This course example concerns the target 50S ribosomal protein L29 from Candidatus Peregrinibacteria.

Target sequence: MTKQTSIAELRRMQIKDLLGEIRAQEHTVSKLRLGVKLRKEKDTAKYRGEKRQLARMCTVLAEKQTEELPAQKPGSTVSVSQKSAAKHAHSPSKKS
Starting binder sequence: SGLLSVDEVYDVAEDFIMKVLEEASGDDKDAIVEEVRTYVLDLAKENGIEDAEEIADNVADVVRDVLQ

Modelled complex:
């Protein structure tokens, strides 16, 4: 029985709390990935489920950060600069 | 090369585990787990990773399971 926080609960969390939950989830995913690499597919379904939960949490975080800004003035241009902001995110660390 | 990320530390740990397990010949299982844990802890600290102890403990848990 997996206790996964529902999307409704994630949306009620403060950003500070959600960031902490995301860090914990990242470690869970990495540990399962190592186990899958060294062992059998028994852990594969759990690994995929926890990875999906991490993606869900990151989506909710992005939504909350957008809501905190007084962002949506009508008639504003397309937010191309949001792509620039993604550059300073955690994504620069990548293999190969 | 430069500093390793968390994901890269886990990848290096996998390679180290494989080498230690190939060379283990009647070795104490607890000694193997501790050797891997210590290596990973030091590696993560050398690369400025704040969660070094958590990574090392997670890796040790996996090695312990593999040796059972």
């Amino acid at each position: 029985m997996t206790k996964q926080t529902s999307i409704a609960e994630l949306r009620r969390m403060q950003i500070k709390d959600l960031l902490g939950e995301i860090r914990a989830q990242e470690h869970t995913v990495s540990k399962l990935r190592l186990g899958v690499k060294l062992r059998k597919e028994k852990d594969t379904a759990k690994y995929r489920g926890e990875k999906r939960q991490l993606a869900r949490m990151c989506t909710v975080l992005a939504e909350k950060q957008t809501e905190e800004l007084p962002a949506q003035k009508p008639g504003s241009t397309v937010s191309v600069s949001q792509k620039s902001a993604a550059k300073h995110a955690h994504s620069p660390s990548k293999k190969s | 090369s430069g500093l390793l990320s968390v994901d890269e530390v886990y990848d290096v740990a996998e390679d180290f585990i494989m080498k230690v397990l190939e060379e283990a010949s009647g070795d104490d299982k607890d000694a193997i787990v501790e050797e891997v844990r210590t290596y990973v802890l030091d590696l993560a600290k050398e690369n400025g990773i704040e969660d070094a102890e958590e990574i090392a403990d997670n890796v040790a848990d996996v090695v312990r399971d593999v040796l059972q």

Every structure and every binding effect described here is computed, not measured; plausible as they may be, they remain predictions.

Trial 1 makes one replacement, Tyr10→Leu, in the binder's first helix. In the parent sequence, which is the starting binder, Tyr10 lies against the target's Ser30. The variant scores far below the parent, which is kept. The leucine variant gives no dependable placement on the target, so there are no new contacts to read. A likely reason is that leucine has neither the aromatic ring nor the hydroxyl of tyrosine.

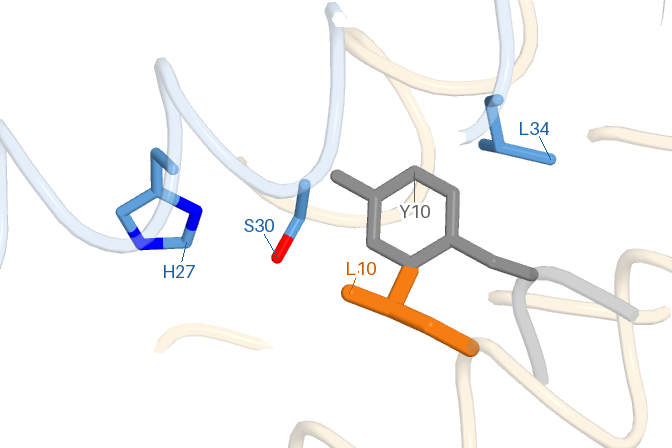
Tyr10→Leu in close-up, with the old side chain in gray, the new one in orange and the target's His27, Ser30 and Leu34 in blue. Here and below, any dashes link polar atoms that lie close in one sampled model; the description keeps to bonds found in a majority of the models.

Trial 2 pairs Asn58→Ser with Asp61→Glu, both in the binder's third helix. Asn58 rests on the target's Lys31, and Asp61 packs against that same lysine while forming a salt bridge with it. The pair is expected to be a weaker binder than the parent sequence, which stays in place. Ser58 still touches Lys31 and Glu61 keeps the salt bridge. Elsewhere, the binder's Glu14 gains a salt bridge with the target's Arg33, while its Glu54 no longer packs on His27. These mixed changes do not clearly explain the drop, and the two replacements cannot be separated.

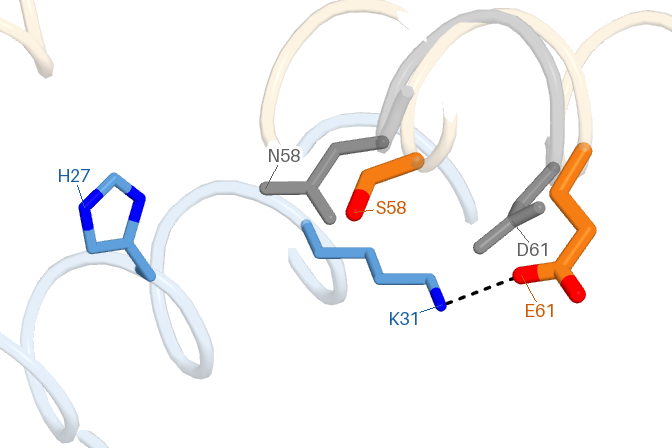
Asn58→Ser and Asp61→Glu, drawn with the target's His27 and Lys31.

Trial 3 stays in the third helix with Glu54→Ala and Asp61→Asn. In the parent, Glu54 packs on the target's His27, and Asp61 both packs on Lys31 and pairs with its charge. Together the replacements are predicted to weaken binding by a large margin, and the parent is unchanged. No trustworthy bound arrangement emerges. Asparagine is neutral, so it cannot replace the salt bridge to Lys31, and alanine is much smaller than glutamate; either loss may contribute.

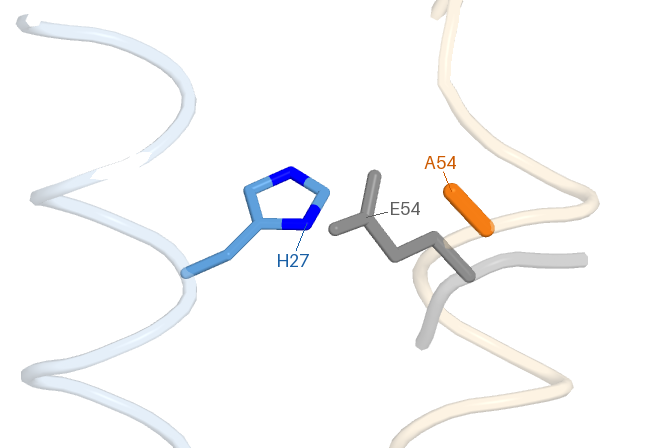
Glu54→Ala, drawn with the target's His27.

Trial 4 combines Asp7→Pro, near the start of the first helix, with Glu54→Phe in the third. Asp7 makes only slight contact with the target's Ser30, while Glu54 packs on His27. The double variant scores above the parent sequence and becomes the new parent. Pro7 touches Ser30 as lightly as Asp7 did, and Phe54 still packs on His27. One plausible reason is that an aromatic side chain suits the histidine ring better than a charged one, though the trial does not isolate Phe54 from Pro7.

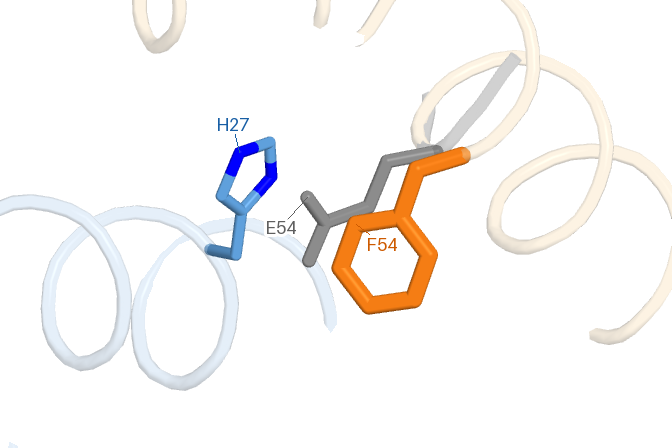
Glu54→Phe, drawn with the target's His27.

Trial 5 tests Tyr10→Phe with Asp65→Glu. In the current parent, Tyr10 hydrogen-bonds to the target's His27 and packs on Ser30. Asp65, late in the third helix, packs on the target's Lys40 and hydrogen-bonds to it through the binder's own backbone. The variant is expected to be a much weaker binder, so the parent carries on. The prediction settles on no reliable pose. Phenylalanine keeps the ring but has no hydroxyl for a hydrogen bond, which may matter here, although Glu65 changes at the same time.

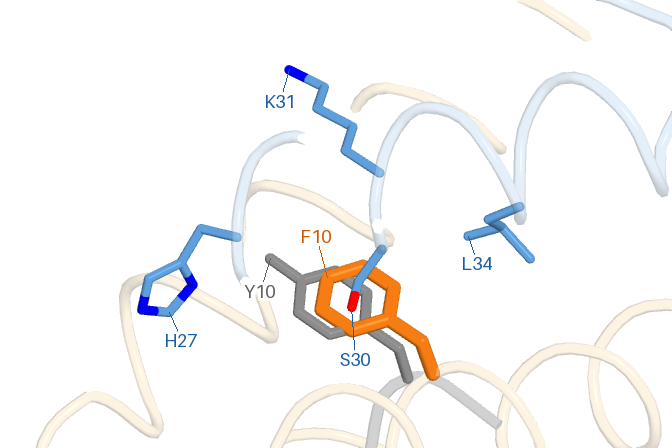
Tyr10→Phe, drawn with the target's His27, Ser30, Lys31 and Leu34.

Trial 6 joins Asp11→Asn in the first helix to Val59→Trp in the third. Asp11 forms a salt bridge with the target's Arg33, and Val59 packs on Leu34. The result falls far below the parent sequence, which remains. Again the variant has no well-defined contacts. Asparagine gives up the negative charge that pairs with arginine, and tryptophan is far larger than valine; the trial cannot say which change does more harm.

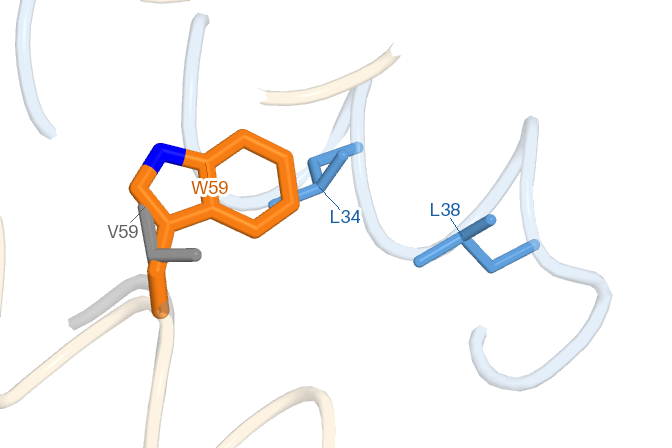
Val59→Trp, with the variant laid onto the earlier design's pose and the target's Leu34 and Leu38 shown.

Trial 7 changes a single residue, Asp51→Tyr, in the loop before the third helix. Asp51 forms a salt bridge with the target's Arg23 and a hydrogen bond to His27. The replacement is predicted to weaken binding greatly, and the parent is retained. Tyr51 merely grazes Arg23 and His27. Because this edit stands alone, the loss belongs to it, and the probable cause is that neutral tyrosine cannot pair with the arginine's positive charge.

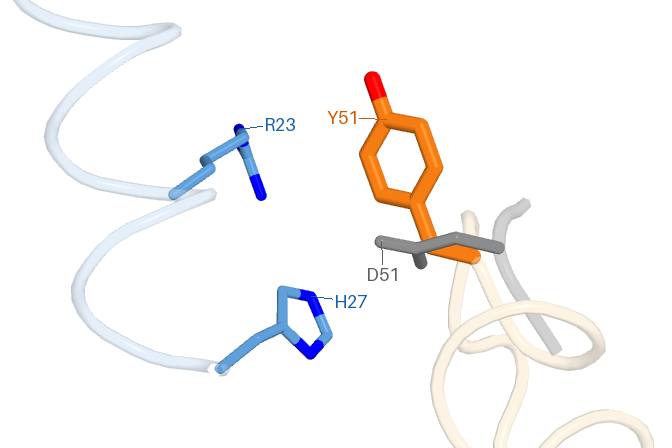
Asp51→Tyr, drawn with the target's Arg23 and His27.

Trial 8 places Tyr10→Leu alongside Val66→Ile. Tyr10 still hydrogen-bonds to the target's His27 and packs on Ser30, while Val66, near the end of the third helix, packs on Leu38. This variant also scores far below the parent sequence, which stands. No dependable pose is found. The outcome agrees with trial 1, where leucine at position 10 fared equally badly alone, so the missing ring and hydroxyl are again the likely problem. What Ile66 adds or costs remains unknown.

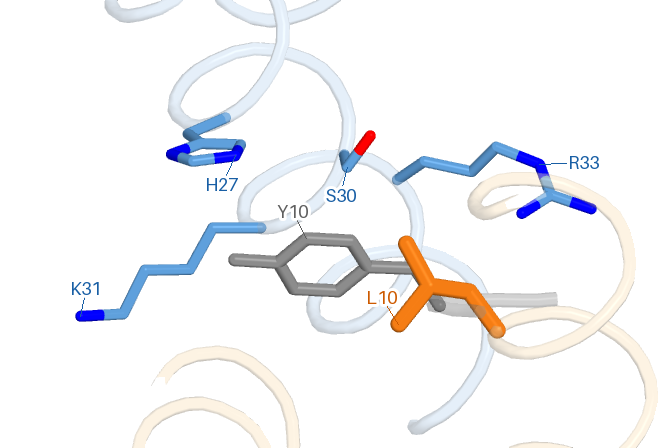
Tyr10→Leu, drawn with the target's His27, Ser30, Lys31 and Arg33.

Trial 9 returns to the same position with Tyr10→Ser alone. The tyrosine's contacts are as before: a hydrogen bond to the target's His27 and packing on Ser30. Serine is expected to make a much weaker binder, and the parent is kept. The modelled complex loses its definition. Serine has a hydroxyl but no ring and much less bulk, so a hydroxyl by itself does not appear to be enough here.

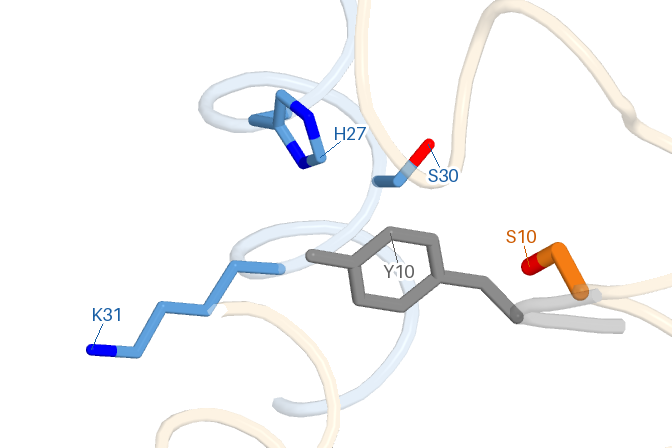
Tyr10→Ser, with the variant laid onto the earlier design's pose and the target's His27, Ser30 and Lys31 shown.

Trial 10 makes Asp51→Gln and Val62→Lys. Asp51 holds its salt bridge with the target's Arg23 and its hydrogen bond to His27; Val62, in the third helix, packs on Lys31 and Leu34. The pair is predicted to weaken binding severely, leaving the parent as it was. No firm contacts can be assigned. Glutamine lacks the charge to pair with Arg23, and a lysine at position 62 would bring positive charge towards the target's Lys31. Both are reasonable suspects, and neither is isolated.

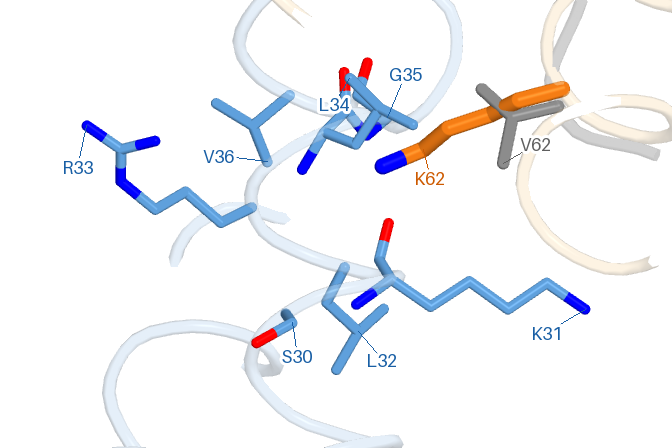
Val62→Lys, with the variant laid onto the earlier design's pose and target residues Ser30 to Val36 shown.

Trial 11 brings together Glu14→Ala in the first helix and Val36→Ile in the second. Glu14 forms salt bridges with the target's Arg33 and Lys37 and packs on Leu34 and Lys37. Val36 has no steady contact with the target. The variant scores above the parent sequence and replaces it. Ala14 makes only light contact with Leu34 and Lys37, but the binder's Asp11 gains a salt bridge with Lys37. That may offset part of the lost charge pairing, yet the contacts do not fully explain the gain, and Ile36 could also contribute.

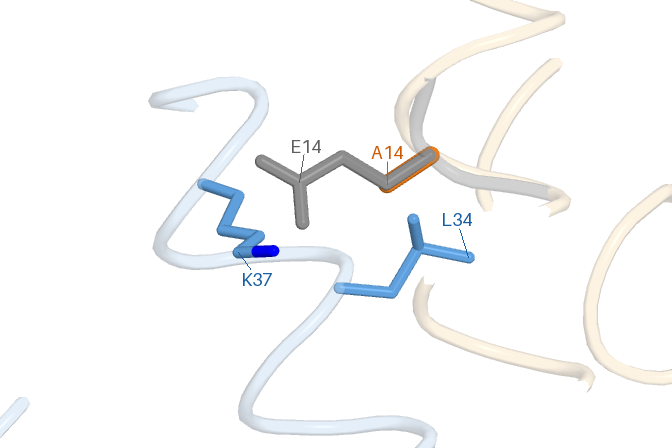
Glu14→Ala, with the old binder laid onto the new pose and the target's Leu34 and Lys37 shown.

Trial 12 replaces two neighbors in the third helix, Asn58→Tyr and Val59→Leu. Asn58 packs on the target's Lys31 and Val59 on Leu34. The double variant is expected to be a far weaker binder, and the parent continues unchanged. The model offers no pose worth interpreting. Both new side chains are larger than the old ones, so crowding is a fair guess, with the blame unassigned between them.

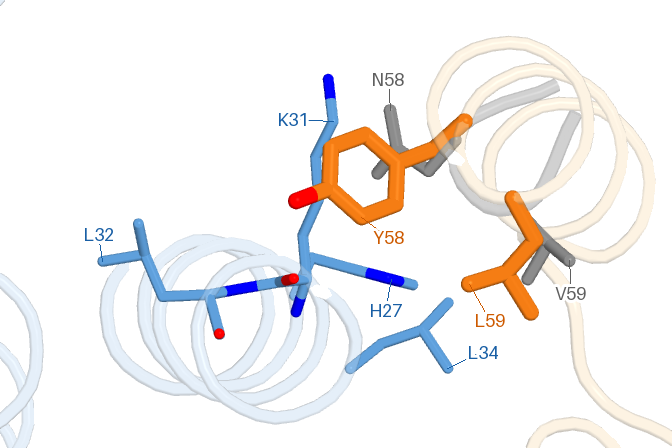
Asn58→Tyr and Val59→Leu, with the variant laid onto the earlier design's pose and the target's His27, Lys31, Leu32 and Leu34 shown.

Trial 13 makes the single replacement Asp51→Glu. The aspartate forms a salt bridge with the target's Arg23 and a hydrogen bond to His27. The change is predicted to strengthen binding, and the variant becomes the parent. Glu51 keeps both interactions and also packs on His27. Glutamate has the same charge on a slightly longer side chain, which probably allows the added contact.

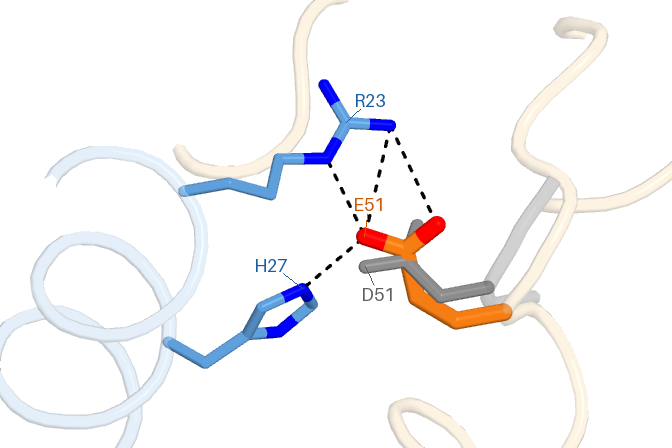
Asp51→Glu, drawn with the target's Arg23 and His27.

Trial 14 tries Ile17→Thr in the first helix and Asp27→Ala in a loop. Ile17 packs on the target's Leu34 and Leu38; Asp27 has no steady target contact. The variant scores about level with the parent sequence, which is not replaced. Thr17 still packs on Leu38 but no longer on Leu34, in keeping with its smaller, more polar side chain. Ala27, like Asp27, makes no steady contact.

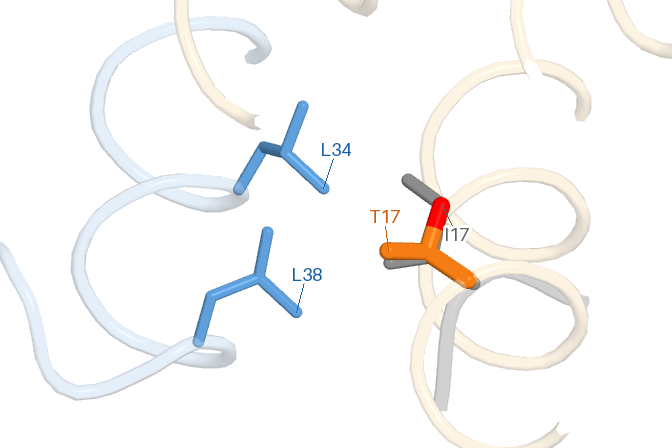
Ile17→Thr, drawn with the target's Leu34 and Leu38.

Trial 15 sets Ile55→Met beside Asp61→Glu in the third helix. Ile55 packs on the target's His27, and Asp61 forms a salt bridge with Lys31. Predicted binding is essentially unchanged, so the parent stays. Met55 still packs on His27, Glu61 preserves the salt bridge, and the binder's Val6 newly packs on the target's Glu26. Each replacement resembles the residue it displaces, one greasy and one acidic, which may be why little changes.

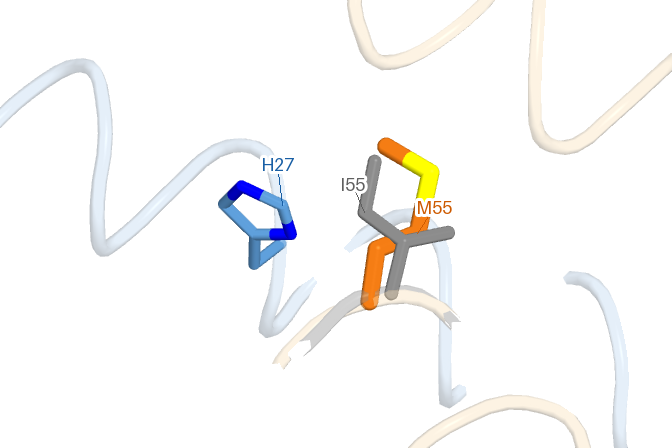
Ile55→Met, drawn with the target's His27.

Trial 16 uses Asp42→Arg in the second helix and Asp65→Glu in the third. Asp42 has no steady target contact, whereas Asp65 packs on the target's Lys40 and hydrogen-bonds to it through the binder's backbone. The variant is expected to bind about as well as the parent, which is retained. Glu65 gives up the Lys40 contacts and forms a salt bridge with Arg39, while the binder's Tyr10 stops packing on His27. The gain and losses may roughly cancel.

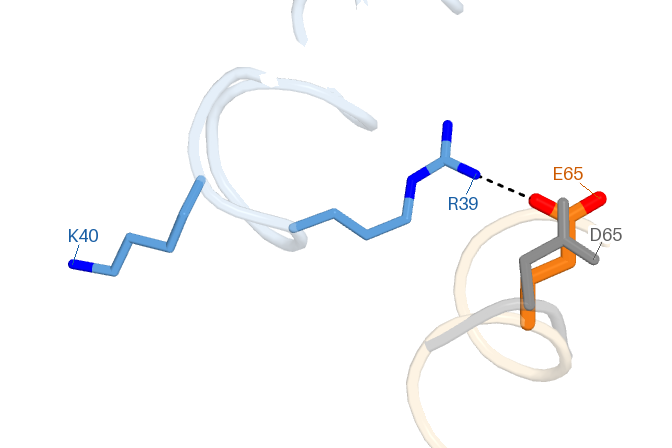
Asp65→Glu, drawn with the target's Arg39 and Lys40.

Trial 17 combines Glu51→Arg with Ile55→Ser. Glu51 forms a salt bridge with the target's Arg23, hydrogen-bonds to His27 and packs on it; Ile55 packs on His27 too. The pair scores far below the parent sequence, which is kept. No reliable pose remains. Arginine at position 51 would set positive charge against Arg23, and serine offers less greasy surface than isoleucine. The first is a strong suspect, but the trial does not separate them.

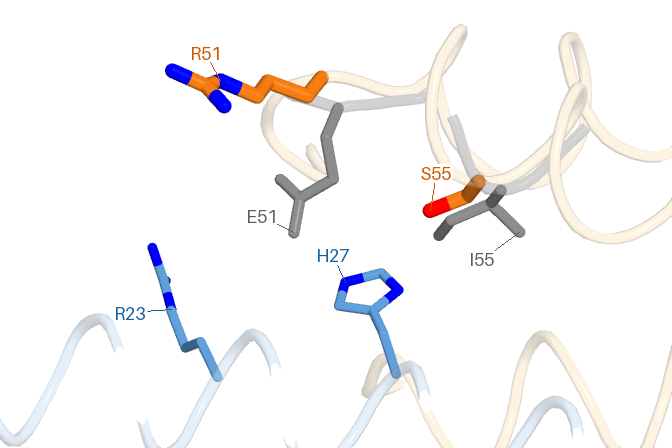
Glu51→Arg and Ile55→Ser, drawn with the target's Arg23 and His27.

The trials end here, and the best design is the parent established in trial 13. It carries Asp7→Pro, Glu14→Ala, Val36→Ile, Asp51→Glu and Glu54→Phe, and it scores far above the starting binder.

Final binder sequence: SGLLSVPEVYDVAADFIMKVLEEASGDDKDAIVEEIRTYVLDLAKENGIEEAEFIADNVADVVRDVLQ

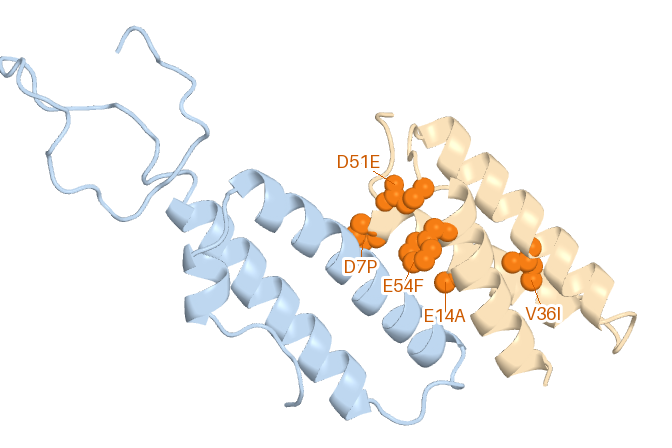
The whole final complex, with the target in pale blue, the binder in pale orange and the side chains that differ from the start as orange spheres.

What, then, does this target want from a binder? The predictions favor a tyrosine at position 10, facing the target's His27 and Ser30. Leucine and serine each fail there alone, and phenylalanine fails in company with Glu65, so ring and hydroxyl both seem to matter.

At position 51 they favor an acid facing Arg23 and His27, with glutamate ahead of aspartate. Tyrosine alone does badly, and glutamine and arginine both appear in pairs that fall far behind. Around His27, phenylalanine at position 54 belongs to a favorable pair, and a greasy residue at position 55 looks suitable.

The target's Lys31, Arg33 and Lys37 invite negative charge, supplied in the final design by Asp61 and Asp11. Neutral asparagine at either position appears only in pairs that score far lower. More acid is not always better, however, since Glu14→Ala is part of an improvement.

Along Leu34 and Leu38, the predictions favor modest greasy side chains: Val59, Val62, Val66 and Ile17, though threonine at position 17 seems tolerable. It looks wise to avoid larger residues at positions 58 and 59 and a lysine at position 62, with the caution that these were tested only in pairs.